# Interface substitutions in a minibinder against a helix-turn-helix protein

The target is a helix-turn-helix protein. Its binding site spans helices and adjoining loops, where aromatic and aliphatic side chains lie among polar ones.

Target sequence: MVETYVRKEPYTLKMLRAKYDLTQAQAGKKVGVSADVWHNWEKAKTFPNIPQLQKIEEEFNVTYNDIIFLTNNNV

Starting minibinder, 78 residues: SSEKAKEDAKKVEEKLKEMKEKIEGGEILTEEEFSEMLDFIQGSEFESREEALAHYNILVELWHLNKRKAAEAAAANQ

Here is the predicted structure of the unmutated complex.
Amino acid sequence: MVETYVRKEPYTLKMLRAKYDLTQAQAGKKVGVSADVWHNWEKAKTFPNIPQLQKIEEEFNVTYNDIIFLTNNNV
Amino acid sequence: SSEKAKEDAKKVEEKLKEMKEKIEGGEILTEEEFSEMLDFIQGSEFESREEALAHYNILVELWHLNKRKAAEAAAANQ
């Protein structure tokens, strides 16, 4: 049978930050990066490396399969 | 350039396919191999950010699959 029992919606980094009522600077500080780096992650301009992704998981109590990156088309 | 972006995207796609085939074939890849692939993606030019994100998401999915297979292999040896 389809495993739909647990519906766990993925979080963007912006949603995770908002869940803890943090600014980009504060969220960045939690994982050891600048506000600019965090901002670029939210925009998918750059991406966390593996250690940074693991730190996000630890600090925001999520697993990486619960995180999704979304872009806005800024043409 | 657009030509460089197409070349980079093709190389990334081929490398991700190779990684996927290795993992599905039973090989457990290292964190270093994933970090190197991420560096390769981030150093590549793409025609759009949506394309770059798609490749990143595939790499993250492969990281998850790799960890699951490693855990399954460890449990089988218990």

Each variant is built on the running best and compared with it. All structures and outcomes are model-based predictions, and none has been tested experimentally. Target residues are labelled as such; all others belong to the binder.

## Helices 2 and 3 and the target loops

With S35Y in helix 2 and R49T and W63L in helix 3, the binder is predicted to fall far below the starting design. Originally, S35 grazes target I50 and P51, R49 rests against target K45, and W63 covers target I50. The variant has no reliable pose, so its contacts cannot explain the loss.

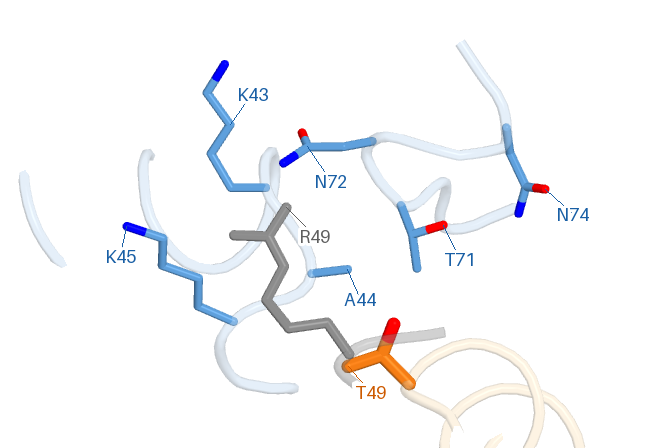
R49T near target K45 and T71, with the old side chain gray, the new one orange and target residues blue. The close-ups each come from a single predicted structure, whose polar contacts are dashed; only those that persist from model to model count as bonds in the text.

For R49D with A52S, the predicted effect on binding is neutral, and the starting design is retained. D49 replaces packing against target K45 with a salt bridge and also meets target T71. S52 only brushes target F47, where alanine packed, while F34 loses its packing with target I50 and Q42 with target F47. The gains and losses may cancel.

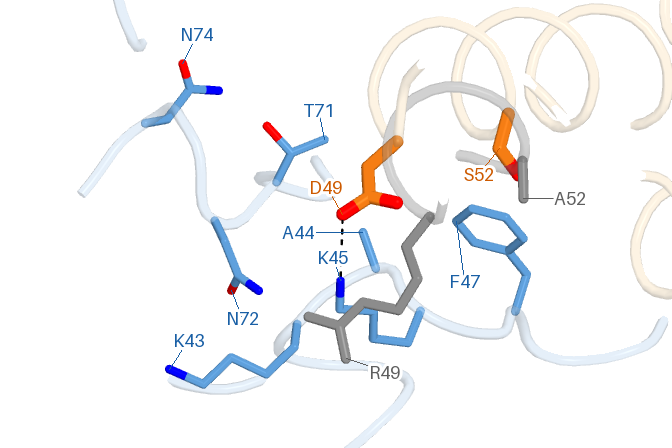
R49D and A52S beside target K45, F47 and T71.

With R49L and A52V installed, the design is expected to be an inferior binder. The original residues lie against target K45 and F47, respectively, but their replacements cannot be placed with confidence. Added hydrophobicity alone appears insufficient here.

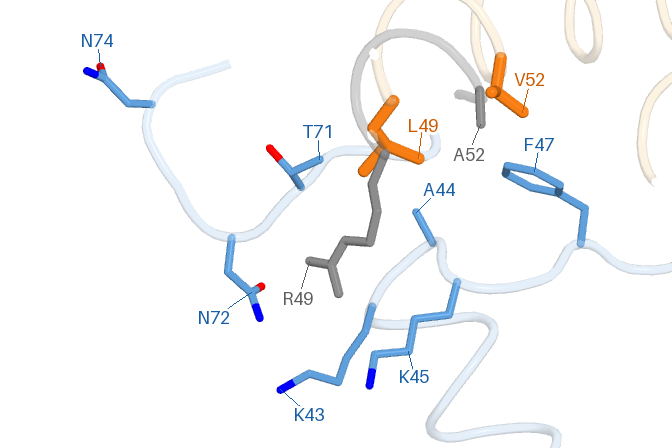
R49L and A52V beside target K45, F47 and T71.

With F34I, L53E and Y56L in place, the binder is modelled to underperform by a wide margin, and no dependable pose emerges. In the running best, F34 meets target I50, while L53 and Y56 share target F47 and F69. Glutamate would bring charge to this aromatic patch, and leucine cannot reproduce the hydrogen bond from Y56 to the backbone of target P48.

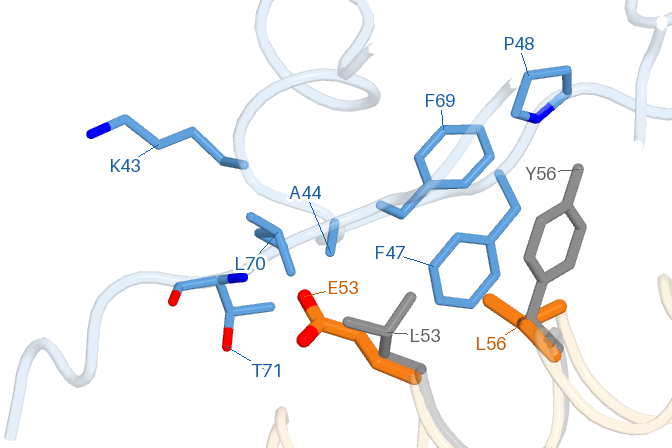
L53E and Y56L overlaid on the earlier pose, with target F47, P48 and F69.

The prediction for R49L with K67E is unfavorable. Position 49 shifts its packing from target K45 to target T71, and position 67 makes no lasting contact in either form. E31 and F34 also lose target I50, and Q42 stops packing against target F47. Both L49 variants fare worse, which suggests that leucine suits this polar edge poorly, although neither isolates it.

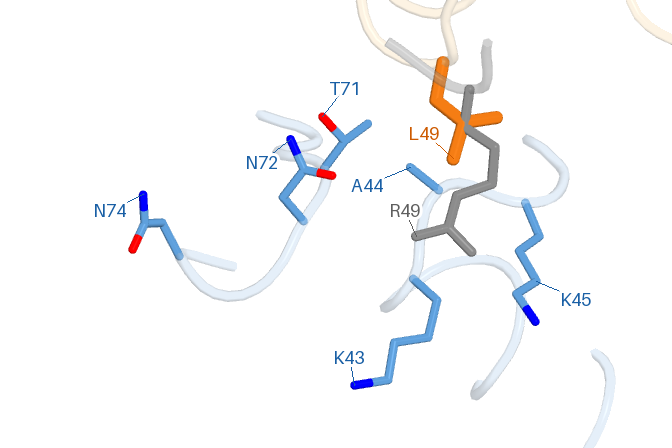
R49L with target K45 and T71.

## The surface around target I50 and the neighboring aromatics

With E31I and S35D installed in helix 2, the design is predicted to be a far superior binder, and it becomes the running best. Whereas E31 lay against target I50, I31 offers a nonpolar partner to the ring of target P51. D35 replaces a glancing serine contact with packing against target N49 and a hydrogen bond to the backbone of target I50. L38 gains target F47, R49 gains target T71, and Q42 moves its packing from target F47 to target T46. Either substitution, or both, may account for the gain.

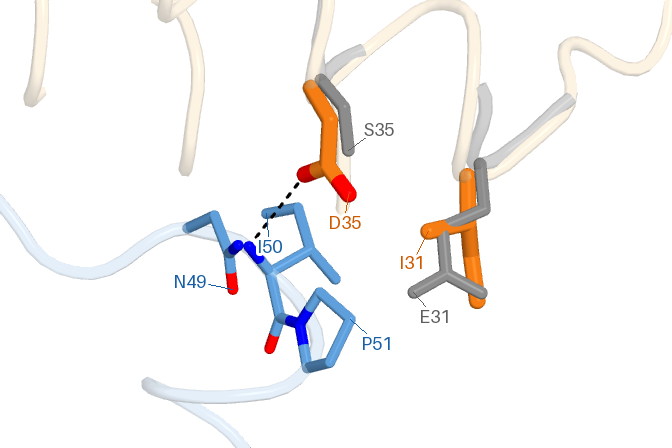
E31I and S35D with target N49, I50 and P51, the old binder overlaid on the new pose.

With D35T, E50H and W63L in place, predicted binding drops far below the running best. The substitutions alter the D35 backbone contact, the hydrogen bond from E50 to target T71, and the broad ring over target I50. Without a reliable pose, their contributions remain unresolved.

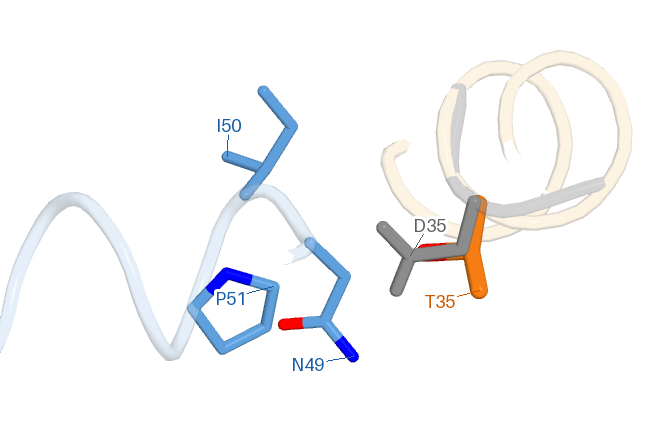
D35T overlaid on the earlier pose, with target N49, I50 and P51.

For A52L with V60F, the computed effect is strongly unfavorable. Beforehand, A52 only skims target F47, and V60 nestles against target L53 and Y64. Both replacements are larger and may crowd helix 3 away from the surface, although the placement is too uncertain to confirm this.

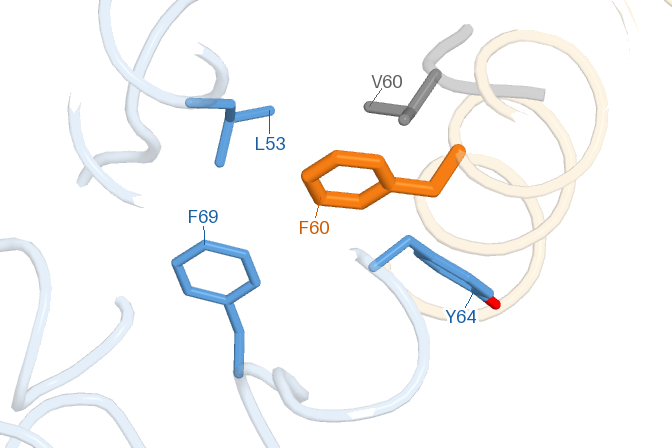
V60F among target L53, Y64 and F69.

With D35L and Y56Q installed, a much weaker binder is expected, and no clear binding mode is found. Leucine cannot make the side-chain hydrogen bond of D35. Glutamine lacks the ring that Y56 spreads across target F47, P48 and F69, so both helices plausibly lose support.

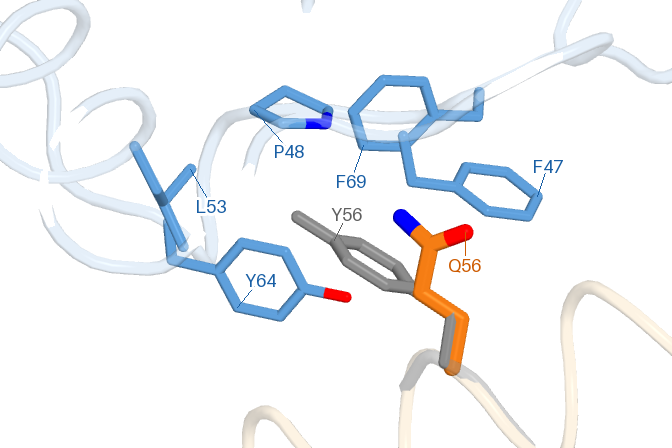
Y56Q overlaid on the earlier pose, with target F47, P48 and F69.

With I31W, L38G and N57D in place, the binder is predicted to trail the running best badly. I31 normally contacts target P51, L38 spans target F47 and N49, and N57 hydrogen-bonds to target Y64. The pose is unresolved, but excess bulk at 31, a helix-destabilizing glycine at 38 and new charge at 57 are all possible causes.

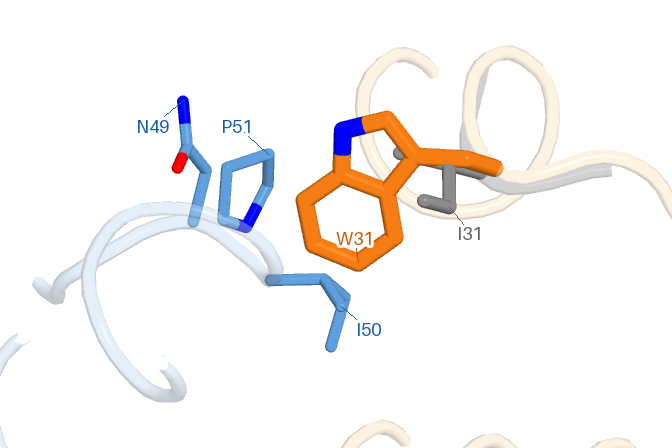
I31W overlaid on the earlier pose, with target I50 and P51.

The modelled effect of Q42I with A52V is unfavorable. Q42 lies against target T46 and hydrogen-bonds to the backbone of target F47, whereas I42 holds no stable contact. V52 packs against target F47 more fully than alanine, and the binder shifts: N57 gains a hydrogen bond to the backbone of target F69, while L38 loses target F47. The new contacts apparently do not make up for those surrendered.

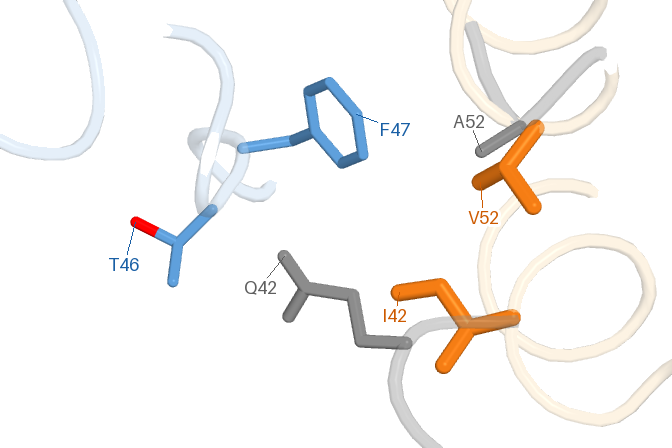
Q42I and A52V beside target T46 and F47.

With E50S, Y56V and W63V installed, the design is computed to be far inferior and cannot be positioned reliably. Serine shortens the side chain that reaches target T71. The valines probably cover too little of target F47, F69 and I50 to replace the aromatic rings.

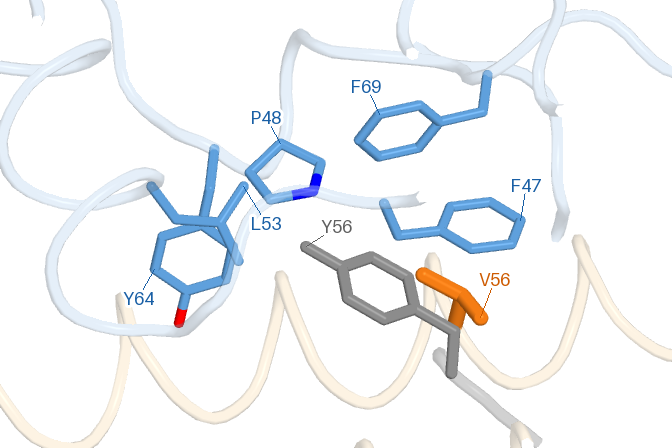
Y56V with target F47, P48 and F69.

## The polar rim and the face of helix 3

With D35A, Q42S and E50M in place, the binder is predicted to underperform severely. The original side chains hydrogen-bond to the backbones of target I50 and F47 and to target T71, respectively. No credible pose remains, consistent with these polar contacts collectively helping to orient the binder.

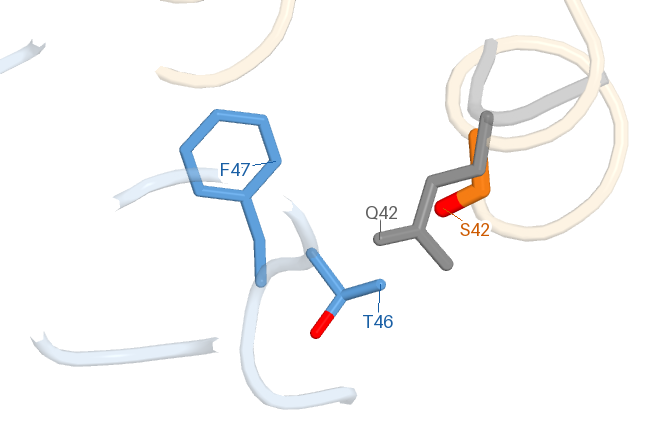
Q42S overlaid on the earlier pose, with target T46 and F47.

For D35I, R49E and H64Y, the prediction is favorable, and all three pass into the running best. I35 exchanges the aspartate's contacts for nonpolar packing against target P51, so that backbone hydrogen bond appears dispensable. E49 keeps contact with target T71 but gives up the arginine's hydrogen bonds to the backbones of target A44 and K45, and L53 loses target T71. Where histidine made only marginal contact, binder Y64 hydrogen-bonds to target E57 and leans on target Y64. Its longer reach may help, but no substitution is isolated.

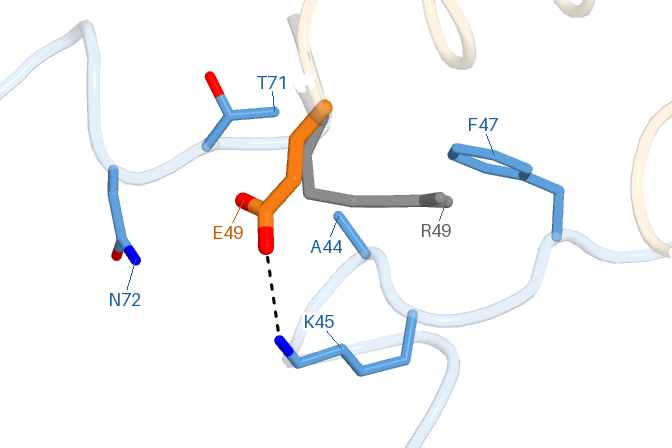
R49E with target A44, K45 and T71.

With E49N and V60I installed, an inferior binder is expected. Position 49 still meets target T71, position 60 still meets target L53 and Y64, and A52 gains packing against target F47. These contacts do not explain the decline.

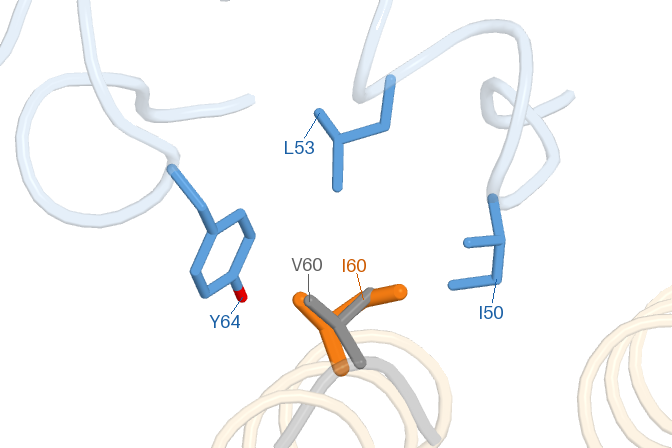
V60I among target I50, L53 and Y64.

With E61L, W63R and K67R in place, modelled binding falls far short of the running best, and the pose is undetermined. Before substitution, E61 only grazes target Y64 and N65, and K67 has no persistent partner. Replacing the tryptophan over target I50 with a charged side chain is a plausible cause, though it is not tested alone.

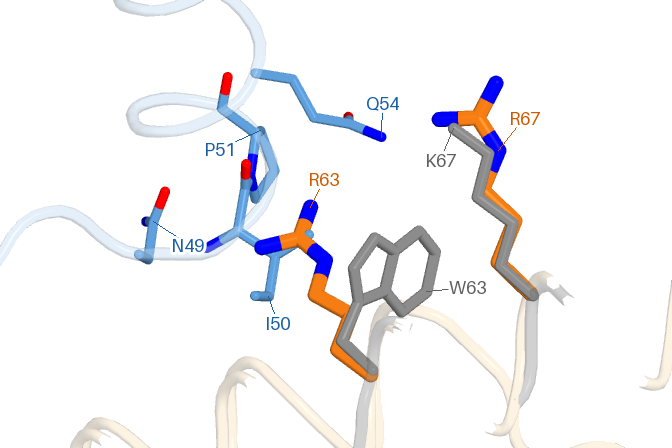
W63R and K67R overlaid on the earlier pose, with target I50 and Q54.

The computed effect of E49D, L53A and W63Y is strongly unfavorable. D49 trades target T71 for a salt bridge with target K45, and A53 keeps target F47 but loses target F69. Y63 leaves target I50 to contact target L53 and hydrogen-bond to target Q54. The binder shifts, bringing I35 and L38 onto target I50 while I31 and I35 lose target P51. The added polar bonds seem a poor exchange for the original hydrophobic fit.

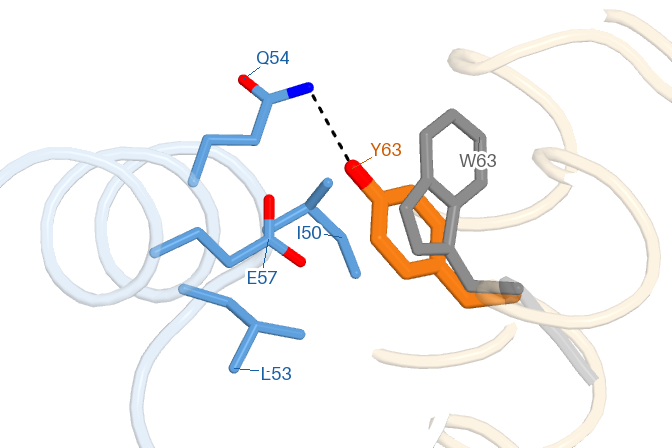
W63Y with target I50, L53 and Q54, the old binder overlaid on the new pose.

## The whole interface

The best design overall carries E31I, S35I, R49E and H64Y relative to the start. It is predicted to bind far better than the starting design, with a confidently modelled interface.

Final sequence: SSEKAKEDAKKVEEKLKEMKEKIEGGEILTIEEFIEMLDFIQGSEFESEEEALAHYNILVELWYLNKRKAAEAAAANQ

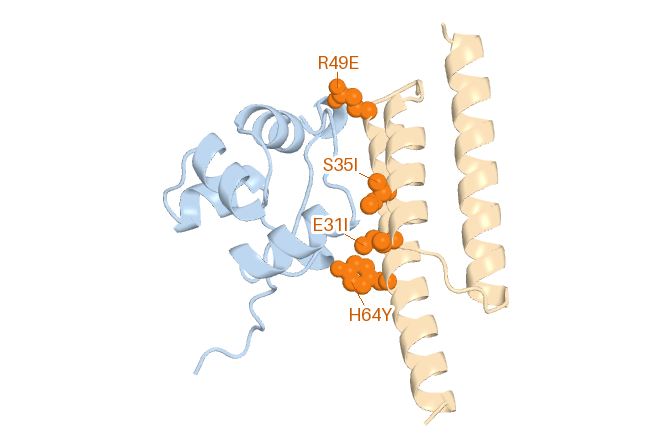
The final complex, with the target pale blue, the binder pale orange and side chains that differ from the start as orange spheres.

The predictions favor broad hydrophobic coverage of two patches, although the preference at any one position is inferred from combined substitutions. I31, F34, I35 and W63 surround target I50 and P51, with aspartate a workable alternative at 35. L38, L53 and Y56 cover the patch formed by target F47 and F69. Alongside, a compact V60 fits against target L53 and Y64.

Around this core, the predictions favor hydrogen-bonding side chains: Q42 and Y56 for the backbone of target F47 and P48, E50 for target T71, N57 for target Y64, and binder Y64 for target E57. Position 49 accommodates either charge. The combinations to avoid are those that replace the rings at 56 or 63, shrink 38, shrink or charge 53, enlarge 52 or 60, put leucine at 49, or strip the polar contacts at 42 and 50.